The target is tubulin-specific chaperone A from Lepeophtheirus salmonis: MDQKIKKLKIQTGVVKRLGKEKLSYRKEADMQKAKVEKMKADGRDECEVKKMNECMQESLMMIPDCHRRLENAIPELKAILNEFNSEEYNGNGDVLAAKKALEDSEEHLKAQ

The starting binder is a 122-residue nanobody: QVQLVESGGGLVQAGGSLRLSCAASGRTSGIALMGWFRQAPGKERDIVAAIMWNSDTTYYADSVKGRFTISRDNAKNTVYLQMNSLKPEDTAVYYCNAVWYDDEAGGWYDSWGQGTQVTVSS

Modelled complex:
Amino acid sequence: MDQKIKKLKIQTGVVKRLGKEKLSYRKEADMQKAKVEKMKADGRDECEVKKMNECMQESLMMIPDCHRRLENAIPELKAILNEFNSEEYNGNGDVLAAKKALEDSEEHLKAQ
Amino acid sequence: QVQLVESGGGLVQAGGSLRLSCAASGRTSGIALMGWFRQAPGKERDIVAAIMWNSDTTYYADSVKGRFTISRDNAKNTVYLQMNSLKPEDTAVYYCNAVWYDDEAGGWYDSWGQGTQVTVSS
Repeated sequence: MDQKIKKLKIQTGVVKRLGKEKLSYRKEADMQKAKVEKMKADGRDECEVKKMNECMQESLMMIPDCHRRLENAIPELKAILNEFNSEEYNGNGDVLAAKKALEDSEEHLKAQ
Repeated sequence: QVQLVESGGGLVQAGGSLRLSCAASGRTSGIALMGWFRQAPGKERDIVAAIMWNSDTTYYADSVKGRFTISRDNAKNTVYLQMNSLKPEDTAVYYCNAVWYDDEAGGWYDSWGQGTQVTVSS
């Protein structure tokens, strides 16, 4: 039982972190886009603008990477959570957190 | 919103070639990059290749370098994957991906196609 709960908590954390990371990269790319636009408006050197664009491109690549990692992590969490079907786990904090993490993460994948 | 439609999949003998296409439609003016991922049976979805929409900067997974080439036609909002020297290990559903900016909502989004099956027989 302790090993089952430990696996549940770990995989719950993985799913939550990936969802937060996806959102964080979206926000970072947005800030970097605004910075590129300001640098261009200020007449900054083209090499400096190019370097900022490269940083933004790296952030943009992380968005689909987080998406795929999240899609890969969700089935594992669902499989682990299925081991907690009985009524003795009703109201268990770790089970509730796992259900919440799944709900939030699937919304990240669909609400785009 | 950006919609993606893949095409060009099919059954091919080992050593053969296929060319995948992915056409983007909808609010395509904000596309910044497009790419291909694949998911083999019983495996996780993995990146195959990506290309920046405003440059010729490309990325390739090690397993496909030298055999696959990604390219783009910005006028058609289309990305291509030329797959040469195909191996049975390349059998997978291939998914197109786009990362784009929505200037009405004010943010970055990613869109995915429904996938096209590539089957490589020995």

The site is largely helical, with a hydrophobic patch of target L60, M61, I63 and P64 bordered by charged residues such as R26, D30, K33 and R68. The nanobody meets it with its CDR loops and part of its framework. Numbering is sequential along each chain and follows no antibody scheme. All structures and binding effects here are model predictions, and experiments might show something different.

## M52A + V99S

Binder M52 in CDR2 rests on target Q57 and M61, and V99 in CDR3 on target L60 and P64. Predicted affinity falls sharply, and the model finds no reliable pose. Shrinking both side chains probably leaves the hydrophobic patch poorly covered.

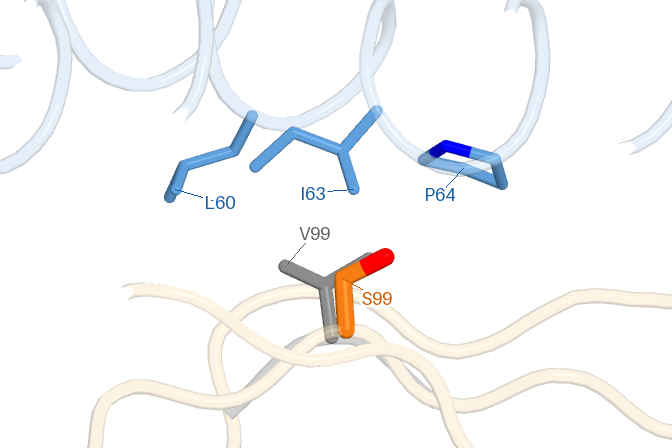
V99S laid onto the earlier pose by target L60, I63 and P64, with the old side chain gray, the new orange and target residues blue. In every panel, a dashed line is a polar contact in that particular model; the text goes by what most predictions agree on, which may be fewer bonds.

## G106R + D110L

In CDR3, G106 grazes target D30, while D110 salt-bridges target K22, touches I63 and hydrogen-bonds to H67. Predicted binding is about unchanged, so the working design stays. R106 finds no steady partner, and L110 lies against target I63, P64 and H67. Nonpolar packing may offset the lost polar bonds.

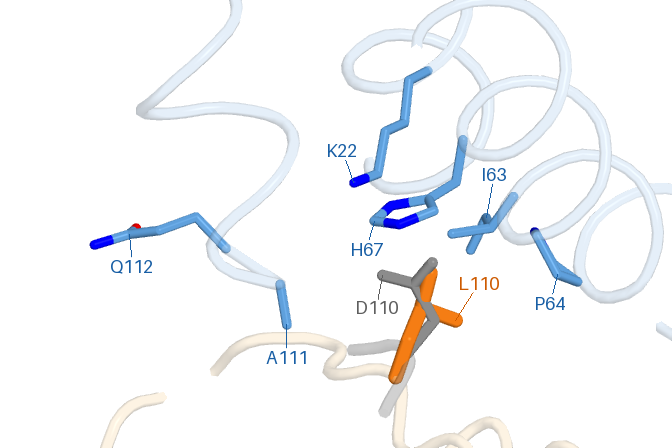
D110L with target K22, I63, P64 and H67.

## A32E + M52L

A32 in CDR1 brushes target L60, and binder M52 contacts target Q57 and M61. The modelled interaction gets weaker. E32 now presses on target L60, while L52 keeps only target Q57. A charge beside a greasy residue could be costly, as could losing methionine's reach.

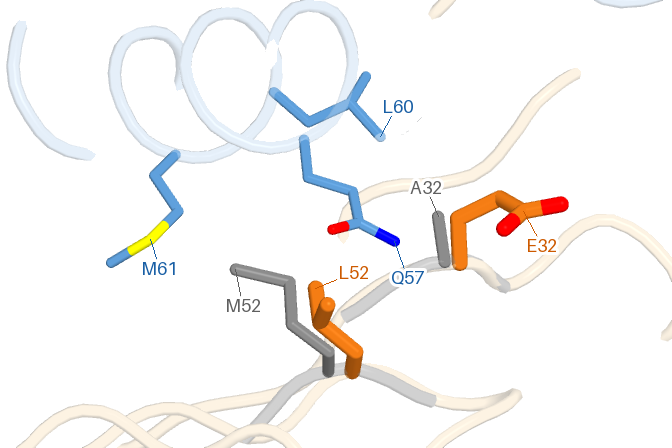
M52L and A32E with target Q57, L60 and M61.

## Y101E + D110S

Y101 in CDR3 hydrogen-bonds to target D30 and leans on K33, while binder D110 engages target K22, I63 and H67. This mutant is predicted to bind worse. E101 pairs with target K33 but sits near the negative D30, and S110 touches just target P64. Repulsion and lost bonds may outweigh the new salt bridge.

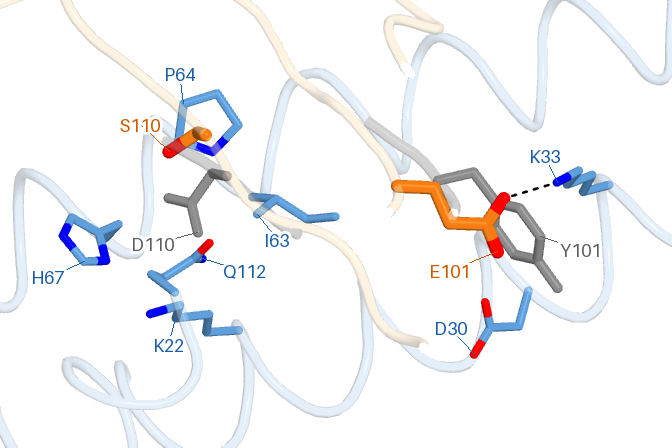
D110S and Y101E with target K22, D30, K33 and P64.

## N97D + D110G

N97 in CDR3 sits on target P64, and binder D110 holds target K22, I63 and H67. The modelled interaction gets much weaker. The pose shifts, with D97 against target M61 and P64 and G110 hardly touching anything. A carboxylate on nonpolar surface and a missing side chain are both plausible causes.

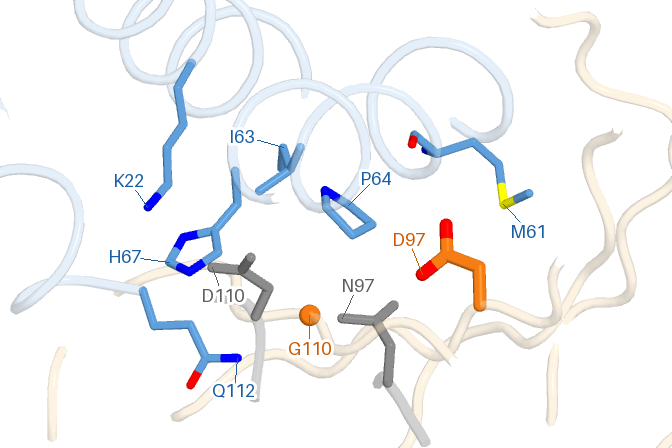
D110G and N97D with target M61, I63, P64 and H67.

## L33H + Y101K

L33 in CDR1 covers target L60 and M61, and binder Y101 meets target D30 and K33. By the model, this mutant is far less likely to bind. No dependable pose emerges. Histidine may be too polar for the patch, and lysine could repel target K33.

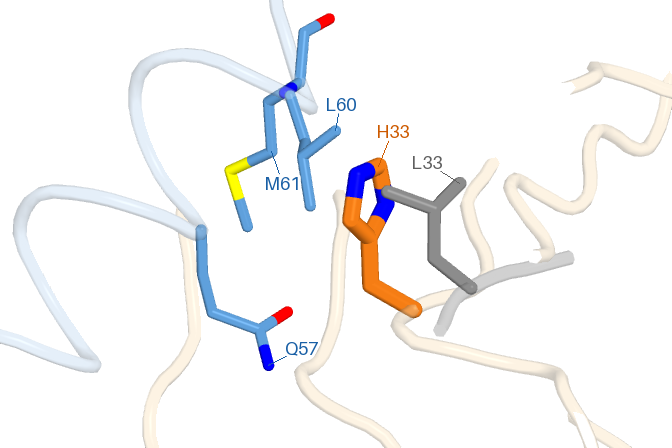
L33H with target Q57, L60 and M61.

## L33P + Y101G

The same binder residues change: L33 on target L60 and M61, and Y101 by target D30 and K33. Predicted affinity drops steeply, with no convincing placement. Proline may distort CDR1, while glycine removes the ring and probably loosens CDR3.

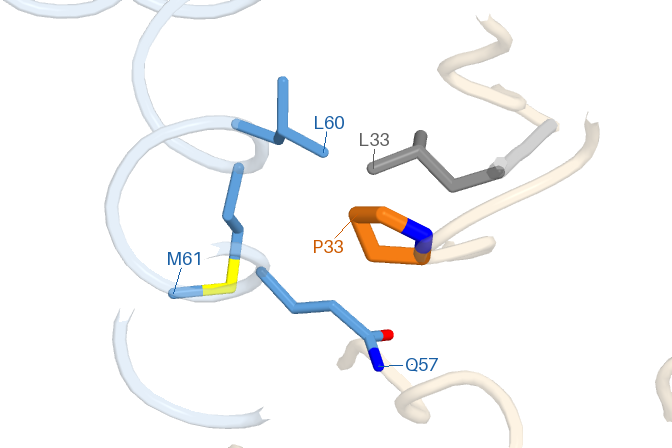
L33P with target Q57, L60 and M61.

## T58I + D110F

T58 in CDR2 has no steady contact, whereas D110 engages target K22, I63 and H67. Predicted affinity rises, and this becomes the working design.

F110 spreads over target I63, P64, H67 and Q112, with a backbone hydrogen bond to Q112. The pose shifts, and framework E44 gains a salt bridge to target R69. A broad ring seems to suit this partly nonpolar surface better than aspartate. I58 only skims target Q57, making F110 the likelier contributor, though neither swap is tested alone.

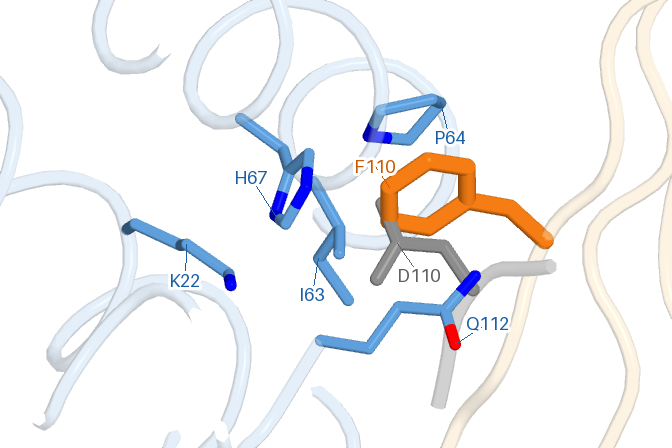
D110F with target K22, I63, P64, H67 and Q112.

## Y101D + G107Y

In the new pose, binder Y101 rests on target K33, and G107 just reaches target R26. The mutant is predicted to bind worse. D101 salt-bridges target K33 and Y107 lies against target R26, but F110 loses its backbone hydrogen bond. Again, a charge pair may be a poor substitute for tyrosine's packing.

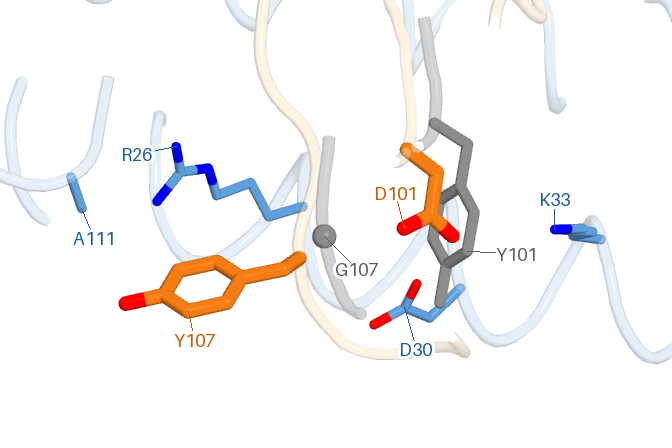
Y101D and G107Y with target R26, D30 and K33.

## T57K + Y101E

T57 in CDR2 nestles against target N53, E54 and Q57, with a backbone hydrogen bond to Q57. Binder Y101 touches target K33. Predicted affinity falls a long way, even though K57 salt-bridges target E58 and E101 salt-bridges target K33. Binder positions 50 and 57 both lose backbone bonds to target Q57, suggesting that close fit matters more here than added charge pairs.

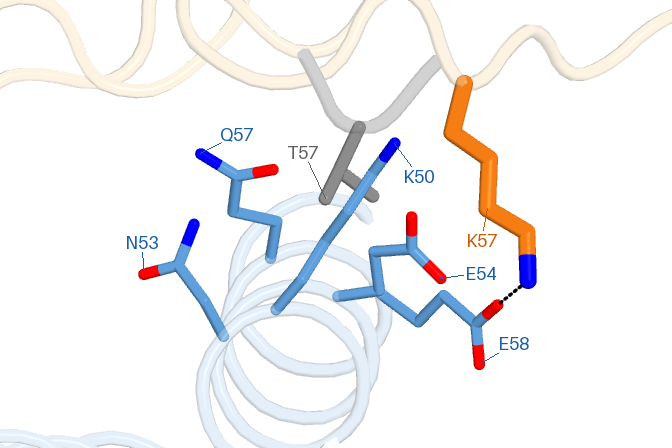
T57K with target N53, E54, Q57 and E58.

## Y59R + F110L

Y59 in CDR2 lies on target M61, and binder F110 covers target I63, P64, H67 and Q112. The modelled interaction becomes far weaker. Both replacements keep those neighbours, but the backbone bond to target Q112 and the framework salt bridges to target R69 disappear. Leucine probably fills the space less well, and arginine may suit methionine less than a ring does.

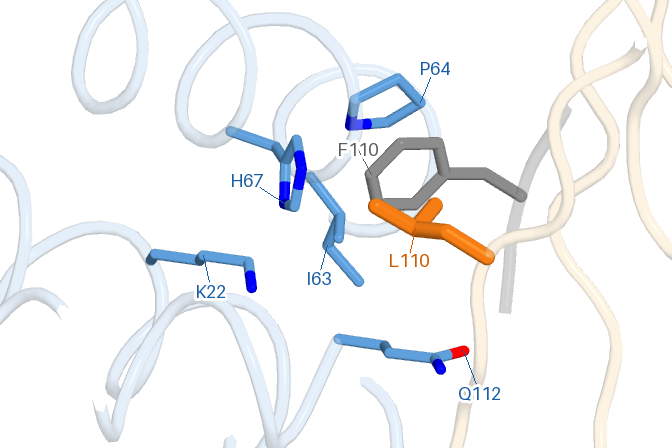
F110L with target I63, P64, H67 and Q112.

## A50V + W108D

A50 in CDR2 touches target M61 and makes a backbone bond to Q57. W108 in CDR3 spans target A29, K33, M56, L60 and I63, hydrogen-bonding to R26 and D30. Binding is much less likely, by the model, which settles on no clear pose. Aspartate would remove that broad packing and could repel target D30, while valine may crowd its spot.

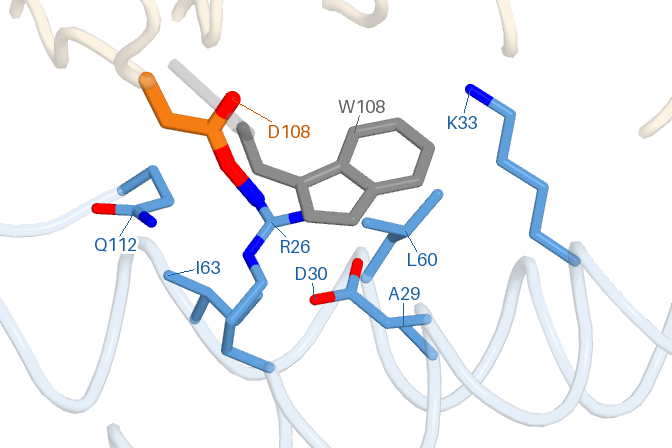
W108D with target R26, A29, D30, K33 and L60.

## N54D + T57V

In CDR2, N54 has no lasting contact, while T57 meets target N53, E54 and Q57. The modelled interaction gets stronger, and both swaps join the working design.

V57 retains threonine's contacts and backbone bond and adds target K50. Valine has nearly the same branched shape, with a methyl replacing the hydroxyl, so it may fit better against the carbon stretches of these polar side chains. D54 still lacks a steady partner, so contacts cannot explain any share it has in the gain.

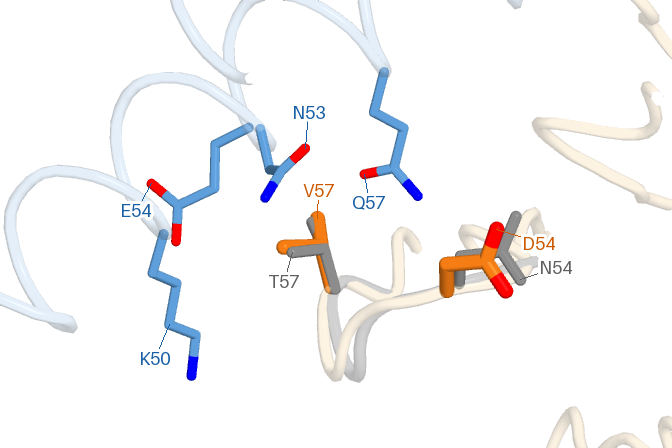
T57V and N54D with target K50, N53, E54 and Q57.

## W108L + F110L

Binder W108 covers target A29, K33, L60 and I63, and F110 covers target I63, P64, H67 and Q112. This mutant is predicted to bind far worse. L108 reaches only target R26 and L60 and loses the hydrogen bond to D30, while L110 keeps its neighbours. Hydrophobicity alone seems insufficient without the rings' area.

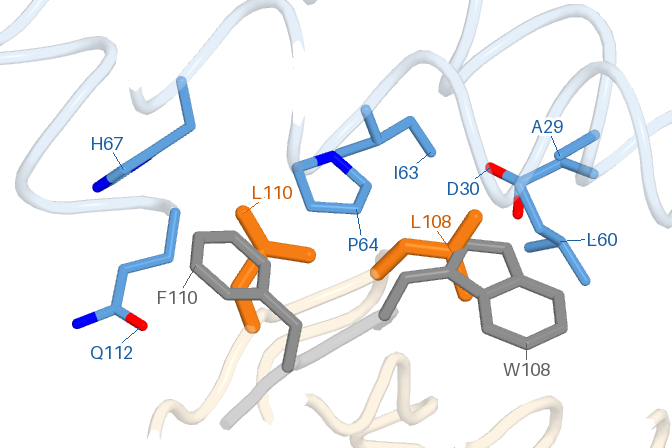
W108L and F110L with target D30, L60, I63 and P64.

## I58E + G107R

Binder I58 and G107 make only glancing contact, with target Q57 and R26 respectively. Predicted affinity holds roughly level, and neither swap is kept. E58 remains marginal, and R107 sits near the similarly charged target R26. Both positions are probably exposed enough to tolerate charge.

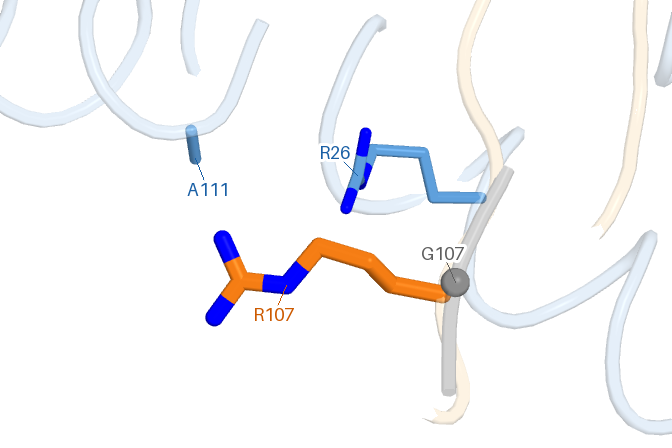
G107R with target R26 and A111.

## M52A + W108Y

Binder M52 now lies across target M56, Q57 and L60, while W108 stretches from target R26 to I63. Predicted affinity falls heavily, leaving no trustworthy pose. Tyrosine may be too small to replace tryptophan, but M52A also appears in an earlier large drop and could be responsible.

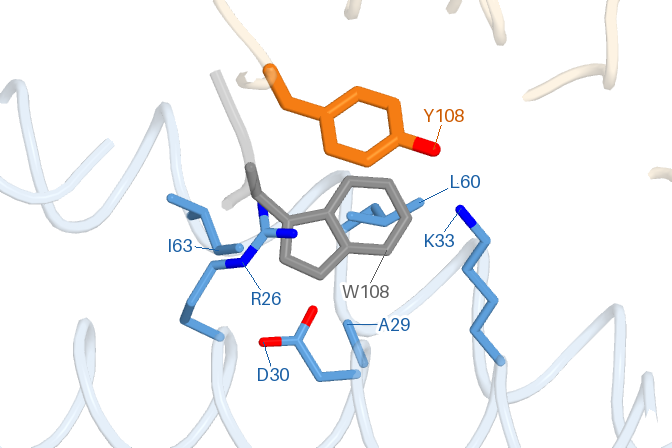
W108Y with target A29, D30, K33, L60 and I63.

## What the target wants

The best design carries N54D + T57V + T58I + D110F and is predicted to bind far better than the start, with a confidently modelled interface: QVQLVESGGGLVQAGGSLRLSCAASGRTSGIALMGWFRQAPGKERDIVAAIMWDSDVIYYADSVKGRFTISRDNAKNTVYLQMNSLKPEDTAVYYCNAVWYDDEAGGWYFSWGQGTQVTVSS

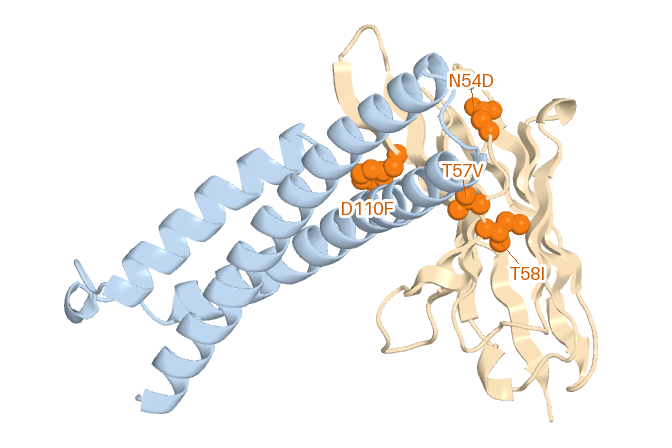
The final complex, with the target pale blue, the binder pale orange and side chains changed from the start as orange spheres.

The predictions favor large aromatics in CDR3: W108 between target A29 and L60, F110 over target I63, P64 and H67, and Y101 against target K33. They also favor keeping binder L33, M52 and V99 as nonpolar cover around target L60, with A50 and Y59 on target M61. At binder position 57, they prefer a compact valine that preserves the backbone bond to target Q57.

They argue against shrinking these side chains, putting charge on the hydrophobic patch, or trading close packing for salt bridges. Charge appears better tolerated at peripheral binder positions 54, 58, 106 and 107. Because every mutant pairs two swaps, each single-position preference remains an inference.